Designing a minibinder against a low molecular weight phosphotyrosine protein phosphatase

The starting design was a 63-residue minibinder built from helices and loops, and it could not be placed on its target with any confidence. That target was a low molecular weight phosphotyrosine protein phosphatase from Pancrustacea, or possibly one domain of it. All structures and binding effects described here were computed, not measured.

Target sequence: MSEKKKALFICLGNICRSPIAEAVFLKAIDTAGVADQWEVDSAAIGSWHVGRSPDHRALATMKKHDLPYSNKARQIKKADFEHYDYIFGMDGENIADLKERAPKGDSKAKILLLGDFDPQQPGAIIRDPYYDSGSEGFEQCYVQCVRCCDAFLSKAQKGEI

Starting binder sequence: QVDEELIANMTFKEVTLYIMEFVEENKGKMSDQEIQKVKNQMQRAWRKKHGDTPTEDDGPPPQ

Co-folded model of the target and the binder:
């Protein structure tokens, strides 16, 4: 094994969905005993929240589910497309933004919709809860991320993706 | 349905509150998919005028 597998989770602002997805995947690789085989990060399409901690509702949701998290928001850069093997968007807008930013020509990264891995709702998006007045959407995001990350990890470890 | 000129002329704080109010007002009256579509239209309209990449002098990040 010469090199780690590298996964990057993307949402619009990197304070709501992608921190949860990152934390969930970190838990999944730890539970599977393969954490030393993976590099995991998250980033934003836009720069509005760079340097900030996640939304307090995302932090509360991660704490509720025993997911430690200390990363800060950053914006995706062109080098990420050459560094990561898998770059996940949460919805169709994220995927469109990622494809627009990807280098022309062949690059290492596979740009994937995370919801395509949901065995219960294949192809479902992970809705942006940022504009909600409450926390229910953050819990829904967590539940979807668990299903998607578990299914993705299983496929990746078998060499099926 | 979406007044793109109005949205584009808002500050980030204004458009954030505007979208939050839209989501709250329409919860239970529209499906989640319909709400997401309108949210995306508002976000795109705002981003078209204000951008979303640090290609200019960004200065220190807001905290």
């Amino acid at each position: 094994m010469s090199e780690k597998k590298k996964a990057l989770f993307i949402c619009l602002g990197n304070i709501c969905r992608s921190p949860i997805a990152e934390a969930v995947f970190l838990k999944a690789i730890d539970t599977a005993g393969v954490a030393d085989q993976w590099e995991v990060d998250s980033a934003a399409i836009g720069s509005w929240h760079v340097g900030r901690s996640p939304d307090h509702r995302a932090l509360a949701t991660m704490k509720k589910h025993d997911l430690p998290y200390s990363n800060k928001a950053r914006q995706i850069k062109k080098a990420d497309f050459e560094h990561y093997d898998y770059i996940f968007g949460m919805d169709g807008e994220n995927i469109a933004d990622l494809k627009e930013r990807a280098p022309k020509g062949d690059s290492k990264a596979k740009i994937l919709l995370l919801g395509d891995f949901d065995p219960q709702q294949p192809g479902a998006i992970i809705r942006d809860p940022y504009y909600d007045s409450g926390s229910e959407g953050f819990e829904q995001c967590y539940v979807q991320c668990v299903r998607c990350c578990d299914a993705f990890l299983s496929k990746a470890q078998k060499g099926e993706i | 349905q979406v007044d793109e000129e109005l949205i584009a002329n808002m500050t980030f704080k204004e458009v954030t509150l505007y979208i939050m109010e839209f989501v709250e007002e329409n919860k239970g009256k529209m499906s989640d998919q319909e709400i997401q579509k309108v949210k995306n239209q508002m976000q795109r309209a705002w981003r078209k005028k204000h951008g979303d990449t640090p290609t200019e002098d960004d200065g220190p990040p807001p905290q």

Each step mutated the working design, meaning the best binder so far, and was judged against it. Mutations always refer to the binder.

1. Met20→Lys changed a residue in helix 2 whose contacts were unknown, since the starting pose was uncertain. The variant ranked higher and became the working design. It now had a defined pose, with Lys20 against target Tyr131. Lysine can lay its hydrocarbon stem on an aromatic ring while keeping its charge in water, which may have suited this site.

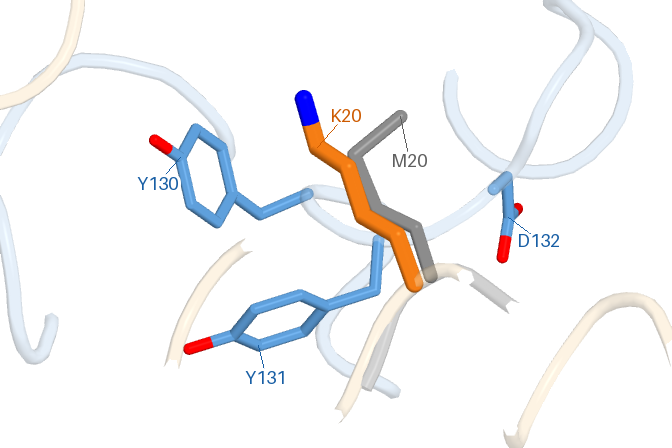
Met20→Lys near target Tyr130, Tyr131 and Asp132, with the old side chain gray, the new one orange and target residues blue. Each close-up shows one of several predicted models, with close polar atoms joined by dashes; the discussion ignores those that don't recur across predictions.

2. Asp52→Ile replaced a loop residue that formed a backbone-to-backbone hydrogen bond with target Ser47, lay against target Trp48 and made a salt bridge with target Arg101. Predicted binding was far weaker, and no reliable pose remained. Isoleucine cannot pair with arginine, and its branched side chain may also have disturbed the loop.

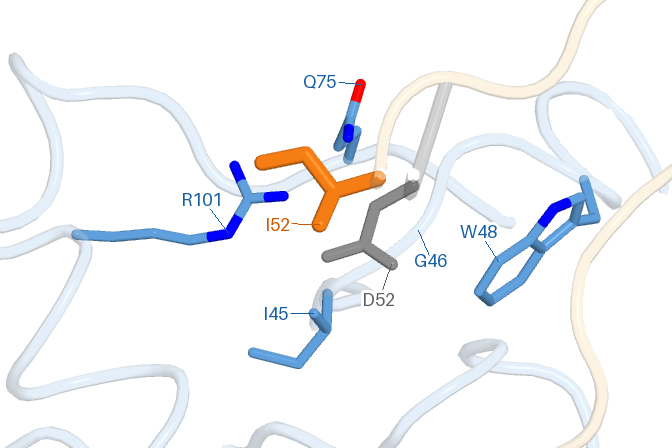
Asp52→Ile laid onto the earlier pose, near target Trp48 and Arg101.

3. Glu24→Arg/Lys39→Tyr/Asp52→Ser/Pro54→Thr altered Asp52 along with three other interface residues. Glu24 had hydrogen-bonded to target Ser133, Lys39 had paired with target Asp128 and touched target Tyr131, and Pro54 had rested on target Ser47 and Trp48. The combination ranked far lower. It could not be placed reliably, and although losing Asp52 was a plausible cause, the other mutations could have contributed.

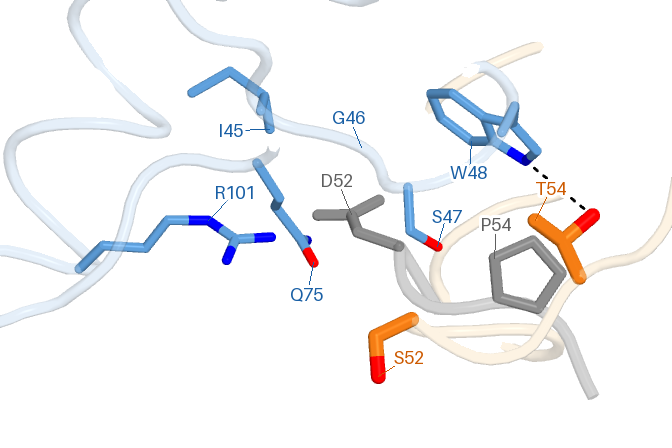
Asp52→Ser/Pro54→Thr beside target Ser47, Trp48 and Arg101.

4. Gln43→Arg changed a helix 3 residue that hydrogen-bonded to target Tyr131. It was predicted to be very harmful. The pose became uncertain, leaving no contacts to interpret. One possibility is that the arginine, a helical turn from binder Lys39, crowded too much positive charge into one place.

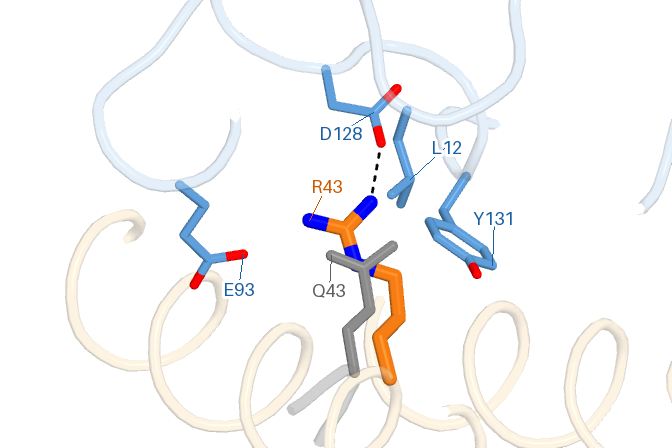
Gln43→Arg among target Leu12, Glu93, Asp128 and Tyr131.

5. Glu24→Lys/Gln43→Met/Arg44→Leu/Asp52→Gly replaced the hydrogen-bond partners of target Ser133 and Tyr131 and the salt-bridge partners of target Glu93 and Arg101. The variant underperformed badly in silico and had no dependable pose. Removing so many polar pairings probably left too little to orient the binder.

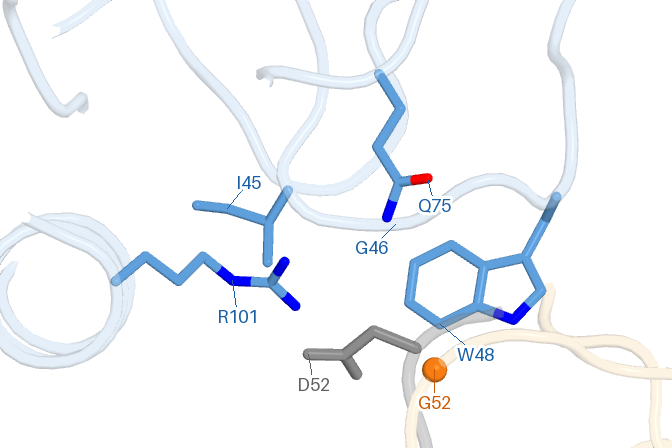
Asp52→Gly near target Trp48, Gln75 and Arg101.

6. Lys20→Arg/Glu24→Lys/Arg47→Trp/Asp52→Asn revisited the contacts with target Tyr131, Ser133 and Arg101. It also changed Arg47, which lay against target Leu12 and Trp48 and paired with target Asp97. The set was predicted to destabilize the complex greatly, so the working design still carried only Met20→Lys. No clear pose emerged, perhaps because neither tryptophan nor asparagine could replace a salt bridge.

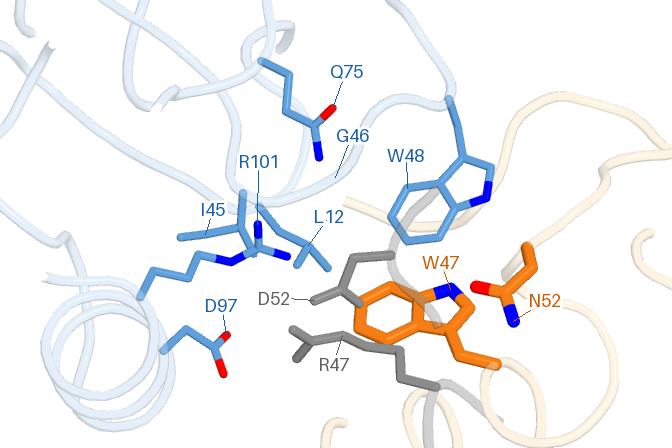
Arg47→Trp/Asp52→Asn with target Leu12, Trp48, Asp97 and Arg101.

7. Thr16→Val exchanged a hydroxyl for a methyl group where helix 2 rested on target Tyr130. The mutation was predicted to be harmless but brought no clear gain, and it was not kept. Valine only grazed target Tyr130 and Tyr131, suggesting that neither the hydroxyl nor the closer contact had contributed much.

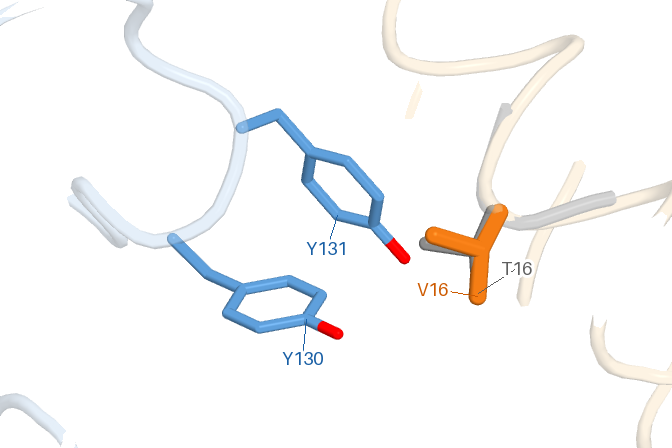
Thr16→Val beside target Tyr130 and Tyr131.

8. Lys39→Ile replaced the helix 3 residue that paired with target Asp128 and touched target Tyr131. Predicted binding was far stronger, and this became the working design. Ile39 gave up the salt bridge but stayed against the tyrosine, where a compact nonpolar side chain probably cost less to bury than a charged one. Elsewhere, binder Asp32 gained a salt bridge with target Arg127, and binder Lys27 gained one with target Asp132, although it also approached the like-charged Arg127.

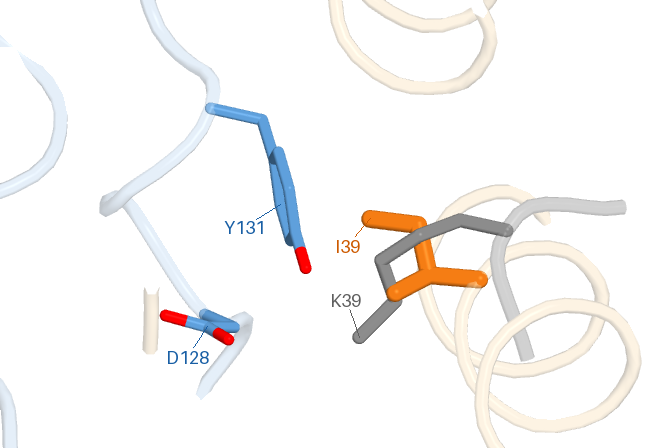
Lys39→Ile next to target Asp128 and Tyr131.

9. Ile19→Leu/Glu24→Asp/Ile39→Pro/Arg44→Lys changed both isoleucines on target Tyr131, a glutamate now only brushing target Ser133, and an arginine paired with target Glu93 and Asp97. The variant ranked lower. Leu19 kept its contact and Asp24 stayed marginal, but Pro39 hardly reached the tyrosine and Lys44 paired only with Glu93. Hydrogen bonds to target Asp91 and Ser47 also disappeared. Proline may have distorted helix 3, though its effect was not isolated.

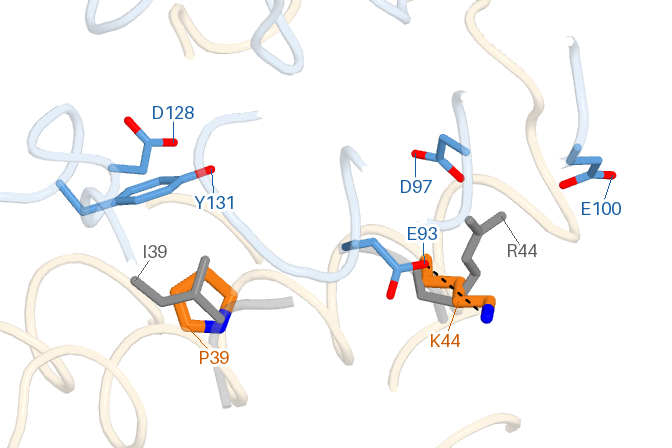
Ile39→Pro/Arg44→Lys with target Glu93, Asp97, Asp128 and Tyr131.

10. Ile19→Trp enlarged a helix 2 side chain lying against target Tyr131. The mutation was predicted to be harmful. Tryptophan still touched the tyrosine, but binder Ile39 no longer did, and binder Gln43 left target Leu12. The bulky ring probably held helix 3 away from its partners.

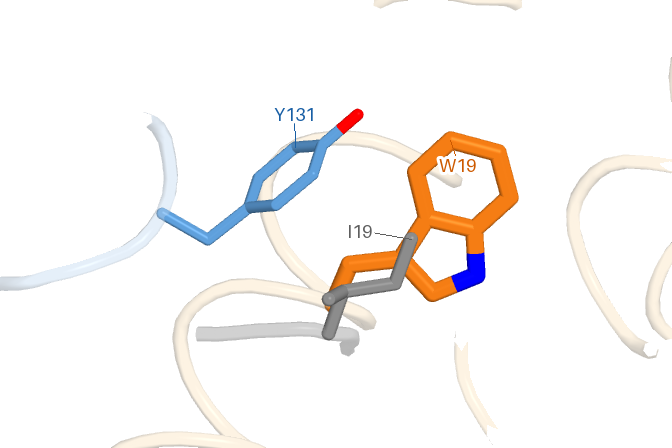
Ile19→Trp beside target Tyr131.

11. Asp52→Thr returned to the loop residue that engaged target Ser47, Trp48 and Arg101. It ranked far lower. Threonine only skimmed the first two, making neither the backbone hydrogen bond nor the salt bridge, and binder Lys27 lost target Asp132. As in step 2, the loop seemed to depend on aspartate's charge and perhaps its shape.

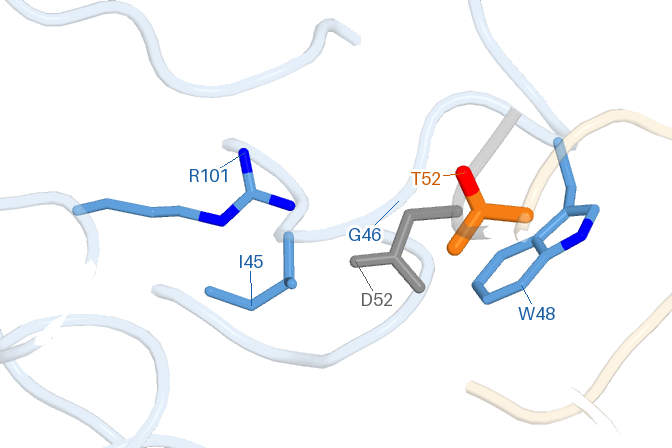
Asp52→Thr near target Ile45, Gly46, Trp48 and Arg101.

12. Asp32→Gly/Ile39→Ser/Asp52→Asn/Pro62→Ile changed residues whose target partners included Arg127, Tyr131, Arg101 and Tyr130, respectively. Predicted binding was much weaker. Gly32 scarcely reached its partner, and Ser39 and Ile62 made no lasting contact. Asn52 kept the backbone hydrogen bond to target Ser47 but lost target Trp48 and Arg101. These scattered losses probably added up.

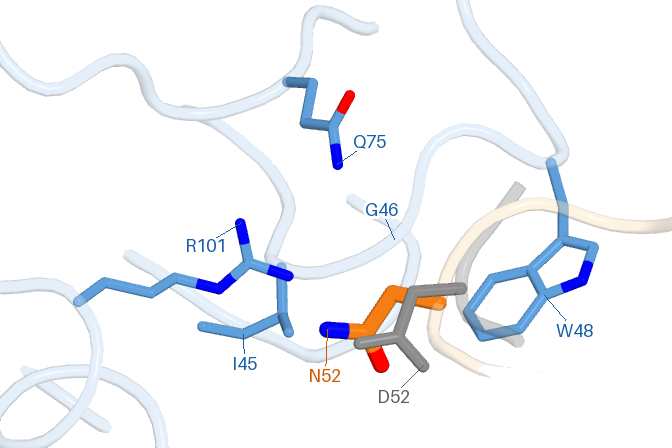
Asp52→Asn with target Trp48, Gln75 and Arg101.

13. Ile19→Val/Gln43→Met/Arg47→Lys/Pro60→Asp altered two residues on target Tyr131, an arginine spanning target Leu12, Trp48, Glu93 and Asp97, and a proline with no regular partner. The set underperformed by a wide margin in silico. Val19 and Met43 touched the tyrosine, though methionine made no hydrogen bond, while Lys47 kept only Trp48 and Asp60 found no partner. Binder Asp52 also lost its polar contacts. Lysine may have been a poor substitute for arginine's broad charged group, but the effects could not be separated.

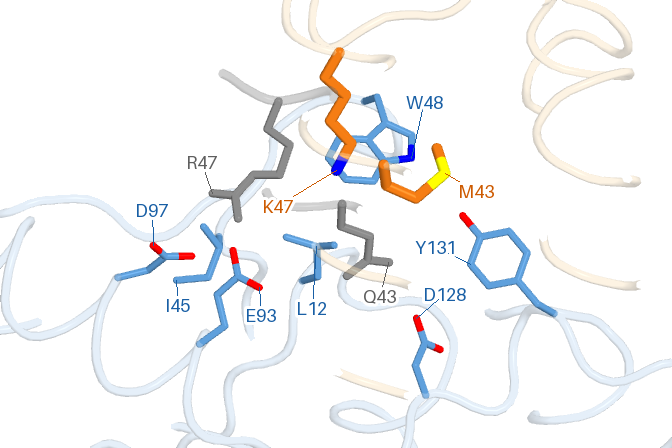
Gln43→Met/Arg47→Lys among target Leu12, Trp48, Glu93, Asp97 and Tyr131.

14. Thr53→Lys changed a loop residue in only glancing contact with target Ser47 and Trp48. It was predicted to destabilize the complex. Lysine was just as peripheral, and binder Asp52 gained a backbone hydrogen bond to that tryptophan, but helix 3 lost contacts with target Asp91, Leu12 and Asp97. The cost seemed indirect, arising from how the binder sat.

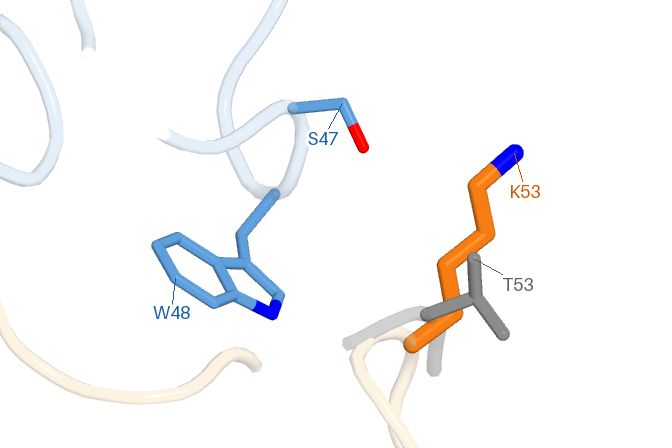
Thr53→Lys near target Ser47 and Trp48, with the old binder laid onto the new pose.

15. Asp32→Tyr replaced a helix 3 residue that paired with target Arg127 and hydrogen-bonded to target Gln140. The variant ranked far lower. Tyrosine still lay against the arginine but made neither polar interaction, and binder Lys27 and Gln36 lost their bonds to target Asp132 and Asp91. Contact alone apparently could not replace the negative charge.

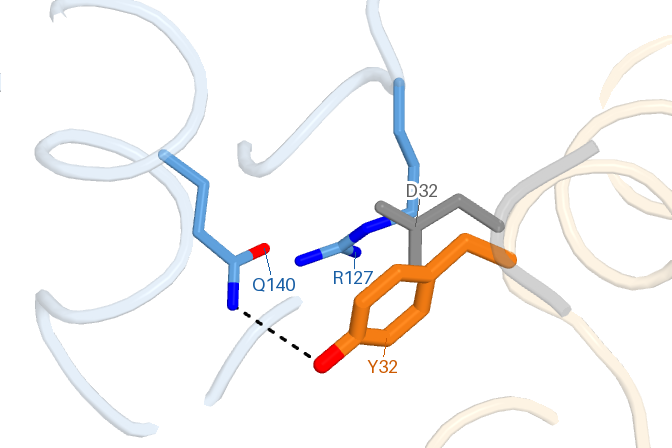
Asp32→Tyr beside target Arg127 and Gln140.

16. Met10→Leu/Lys37→Glu/Gln43→Arg/Thr53→Ser changed two residues with no lasting target contact, the glutamine on target Leu12 and Tyr131, and the peripheral loop threonine. This variant outperformed the working design in silico, and all four mutations were carried forward. Arg43 lay against both of the glutamine's partners and added a salt bridge with target Asp128, despite the nearby positive charge of target Arg17. The other three gained no contacts, making Arg43 a plausible but unproven cause. In step 4 the same mutation had fared badly beside binder Lys39, whose replacement may since have freed Asp128 for a new partner.

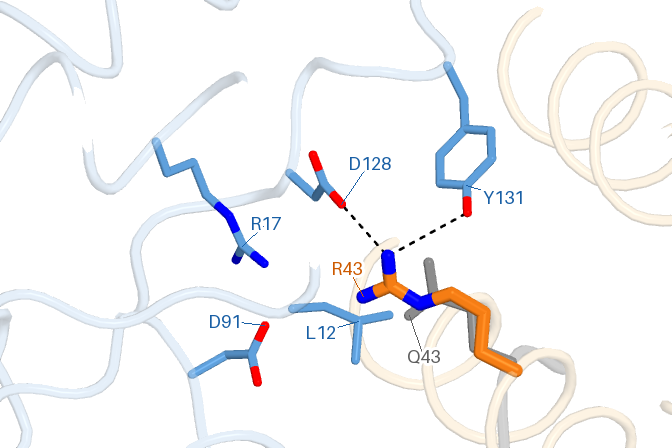
Gln43→Arg among target Leu12, Arg17, Asp91, Asp128 and Tyr131.

17. Ile19→Leu moved the branch point of a side chain resting on target Tyr131. Predicted binding was essentially unchanged, and Ile19 was retained. Leucine made the same contact, suggesting that moderate size mattered more here than exact shape, and that the other mutations probably accounted for the drop in step 9.

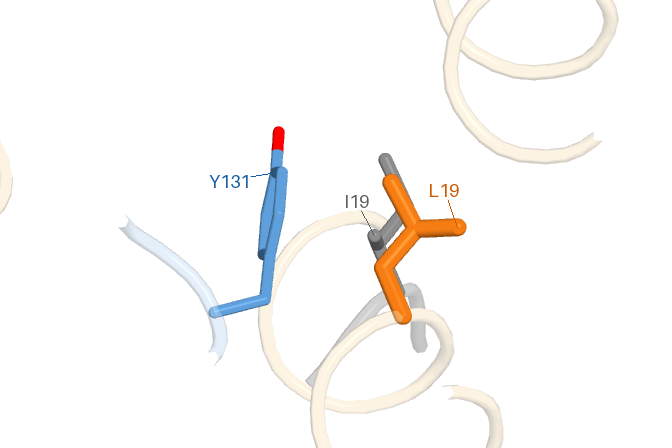
Ile19→Leu next to target Tyr131.

18. Ser53→Met lengthened the loop residue that lightly brushed target Ser47 and Trp48. It ranked lower. Methionine grazed only the tryptophan, while binder Lys27 and Gln36 lost their bonds to target Asp132 and Asp91. As with lysine, a long side chain here may have unsettled distant contacts, though the local ones did not explain how.

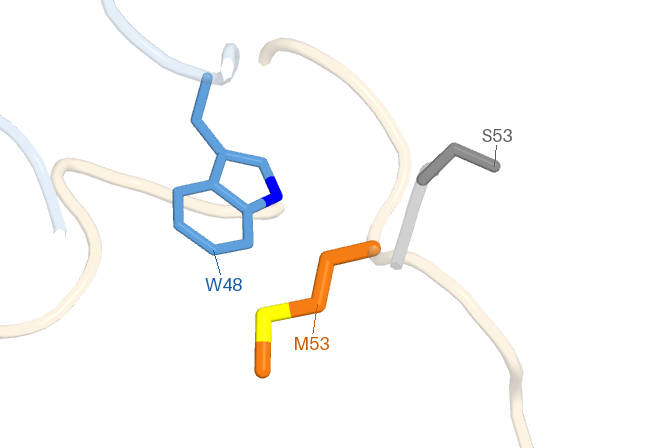
Ser53→Met near target Trp48, with the old binder laid onto the new pose.

19. Asn40→Arg put a positive charge at a helix 3 position that touched target Glu93. The mutation was predicted to be very harmful. Arg40 touched the glutamate without forming a salt bridge, and the binder shifted. Binder Arg43 paired with that glutamate and binder Phe12 reached target His49, but binder Lys27 and Asp32 lost contacts with target Asp132 and Arg127. The longer side chain probably did not fit the earlier pose.

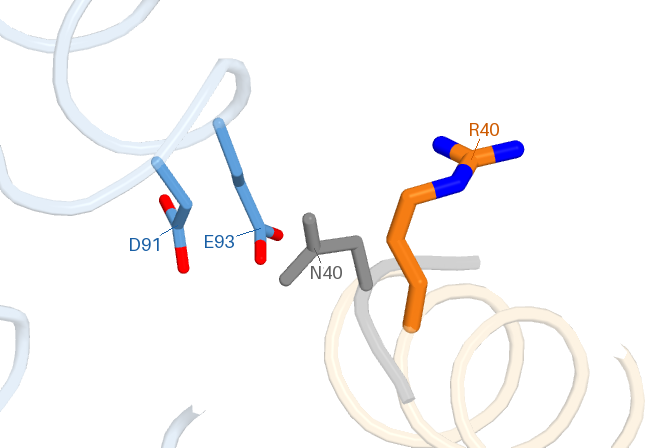
Asn40→Arg beside target Asp91 and Glu93.

The best design came from step 16 and carried Met10→Leu/Met20→Lys/Lys37→Glu/Lys39→Ile/Gln43→Arg/Thr53→Ser. It ranked far higher than the starting design, and its interface was predicted with confidence.

Final binder sequence: QVDEELIANLTFKEVTLYIKEFVEENKGKMSDQEIQEVINQMRRAWRKKHGDSPTEDDGPPPQ

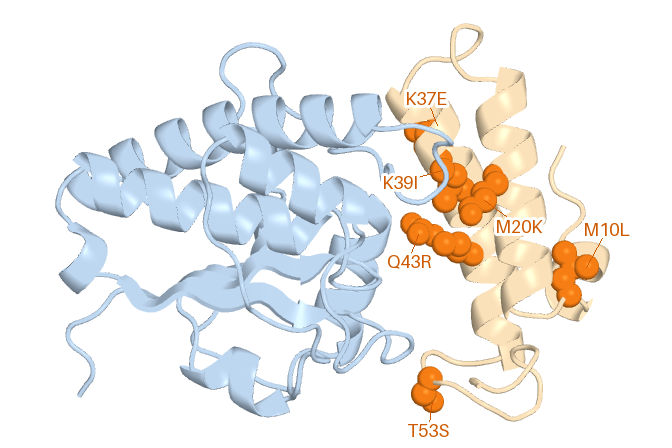
The final complex, with the target pale blue, the binder pale orange and side chains that differ from the start as orange spheres.

Against this target, the predictions favored covering its Tyr131 with moderately sized hydrocarbon groups: isoleucine at binder position 39, isoleucine or leucine at 19, and the stem of Lys20. Around that patch they favored matched polar partners. Binder Asp32 paired with target Arg127, binder Lys27 with target Asp132, and binder Gln36 with target Asp91. Binder Arg44 and Arg47 met the acidic surface formed by target Glu93 and Asp97, with Arg47 also covering target Leu12 and Trp48. Arginine at 43 could pair with target Asp128, but appeared in a favored design only after Lys39 had been replaced. In the binder's loop, the predictions consistently favored Asp52, which held target Ser47, Trp48 and Arg101, with binder Pro54 packed alongside.

The predictions disfavored removing the acidic side chain at binder position 32 or 52, as well as placing tryptophan at 19, arginine at 40 or a long side chain at 53. Several of those mutations kept a local contact while distant ones were lost, so each was best judged across the whole modelled interface.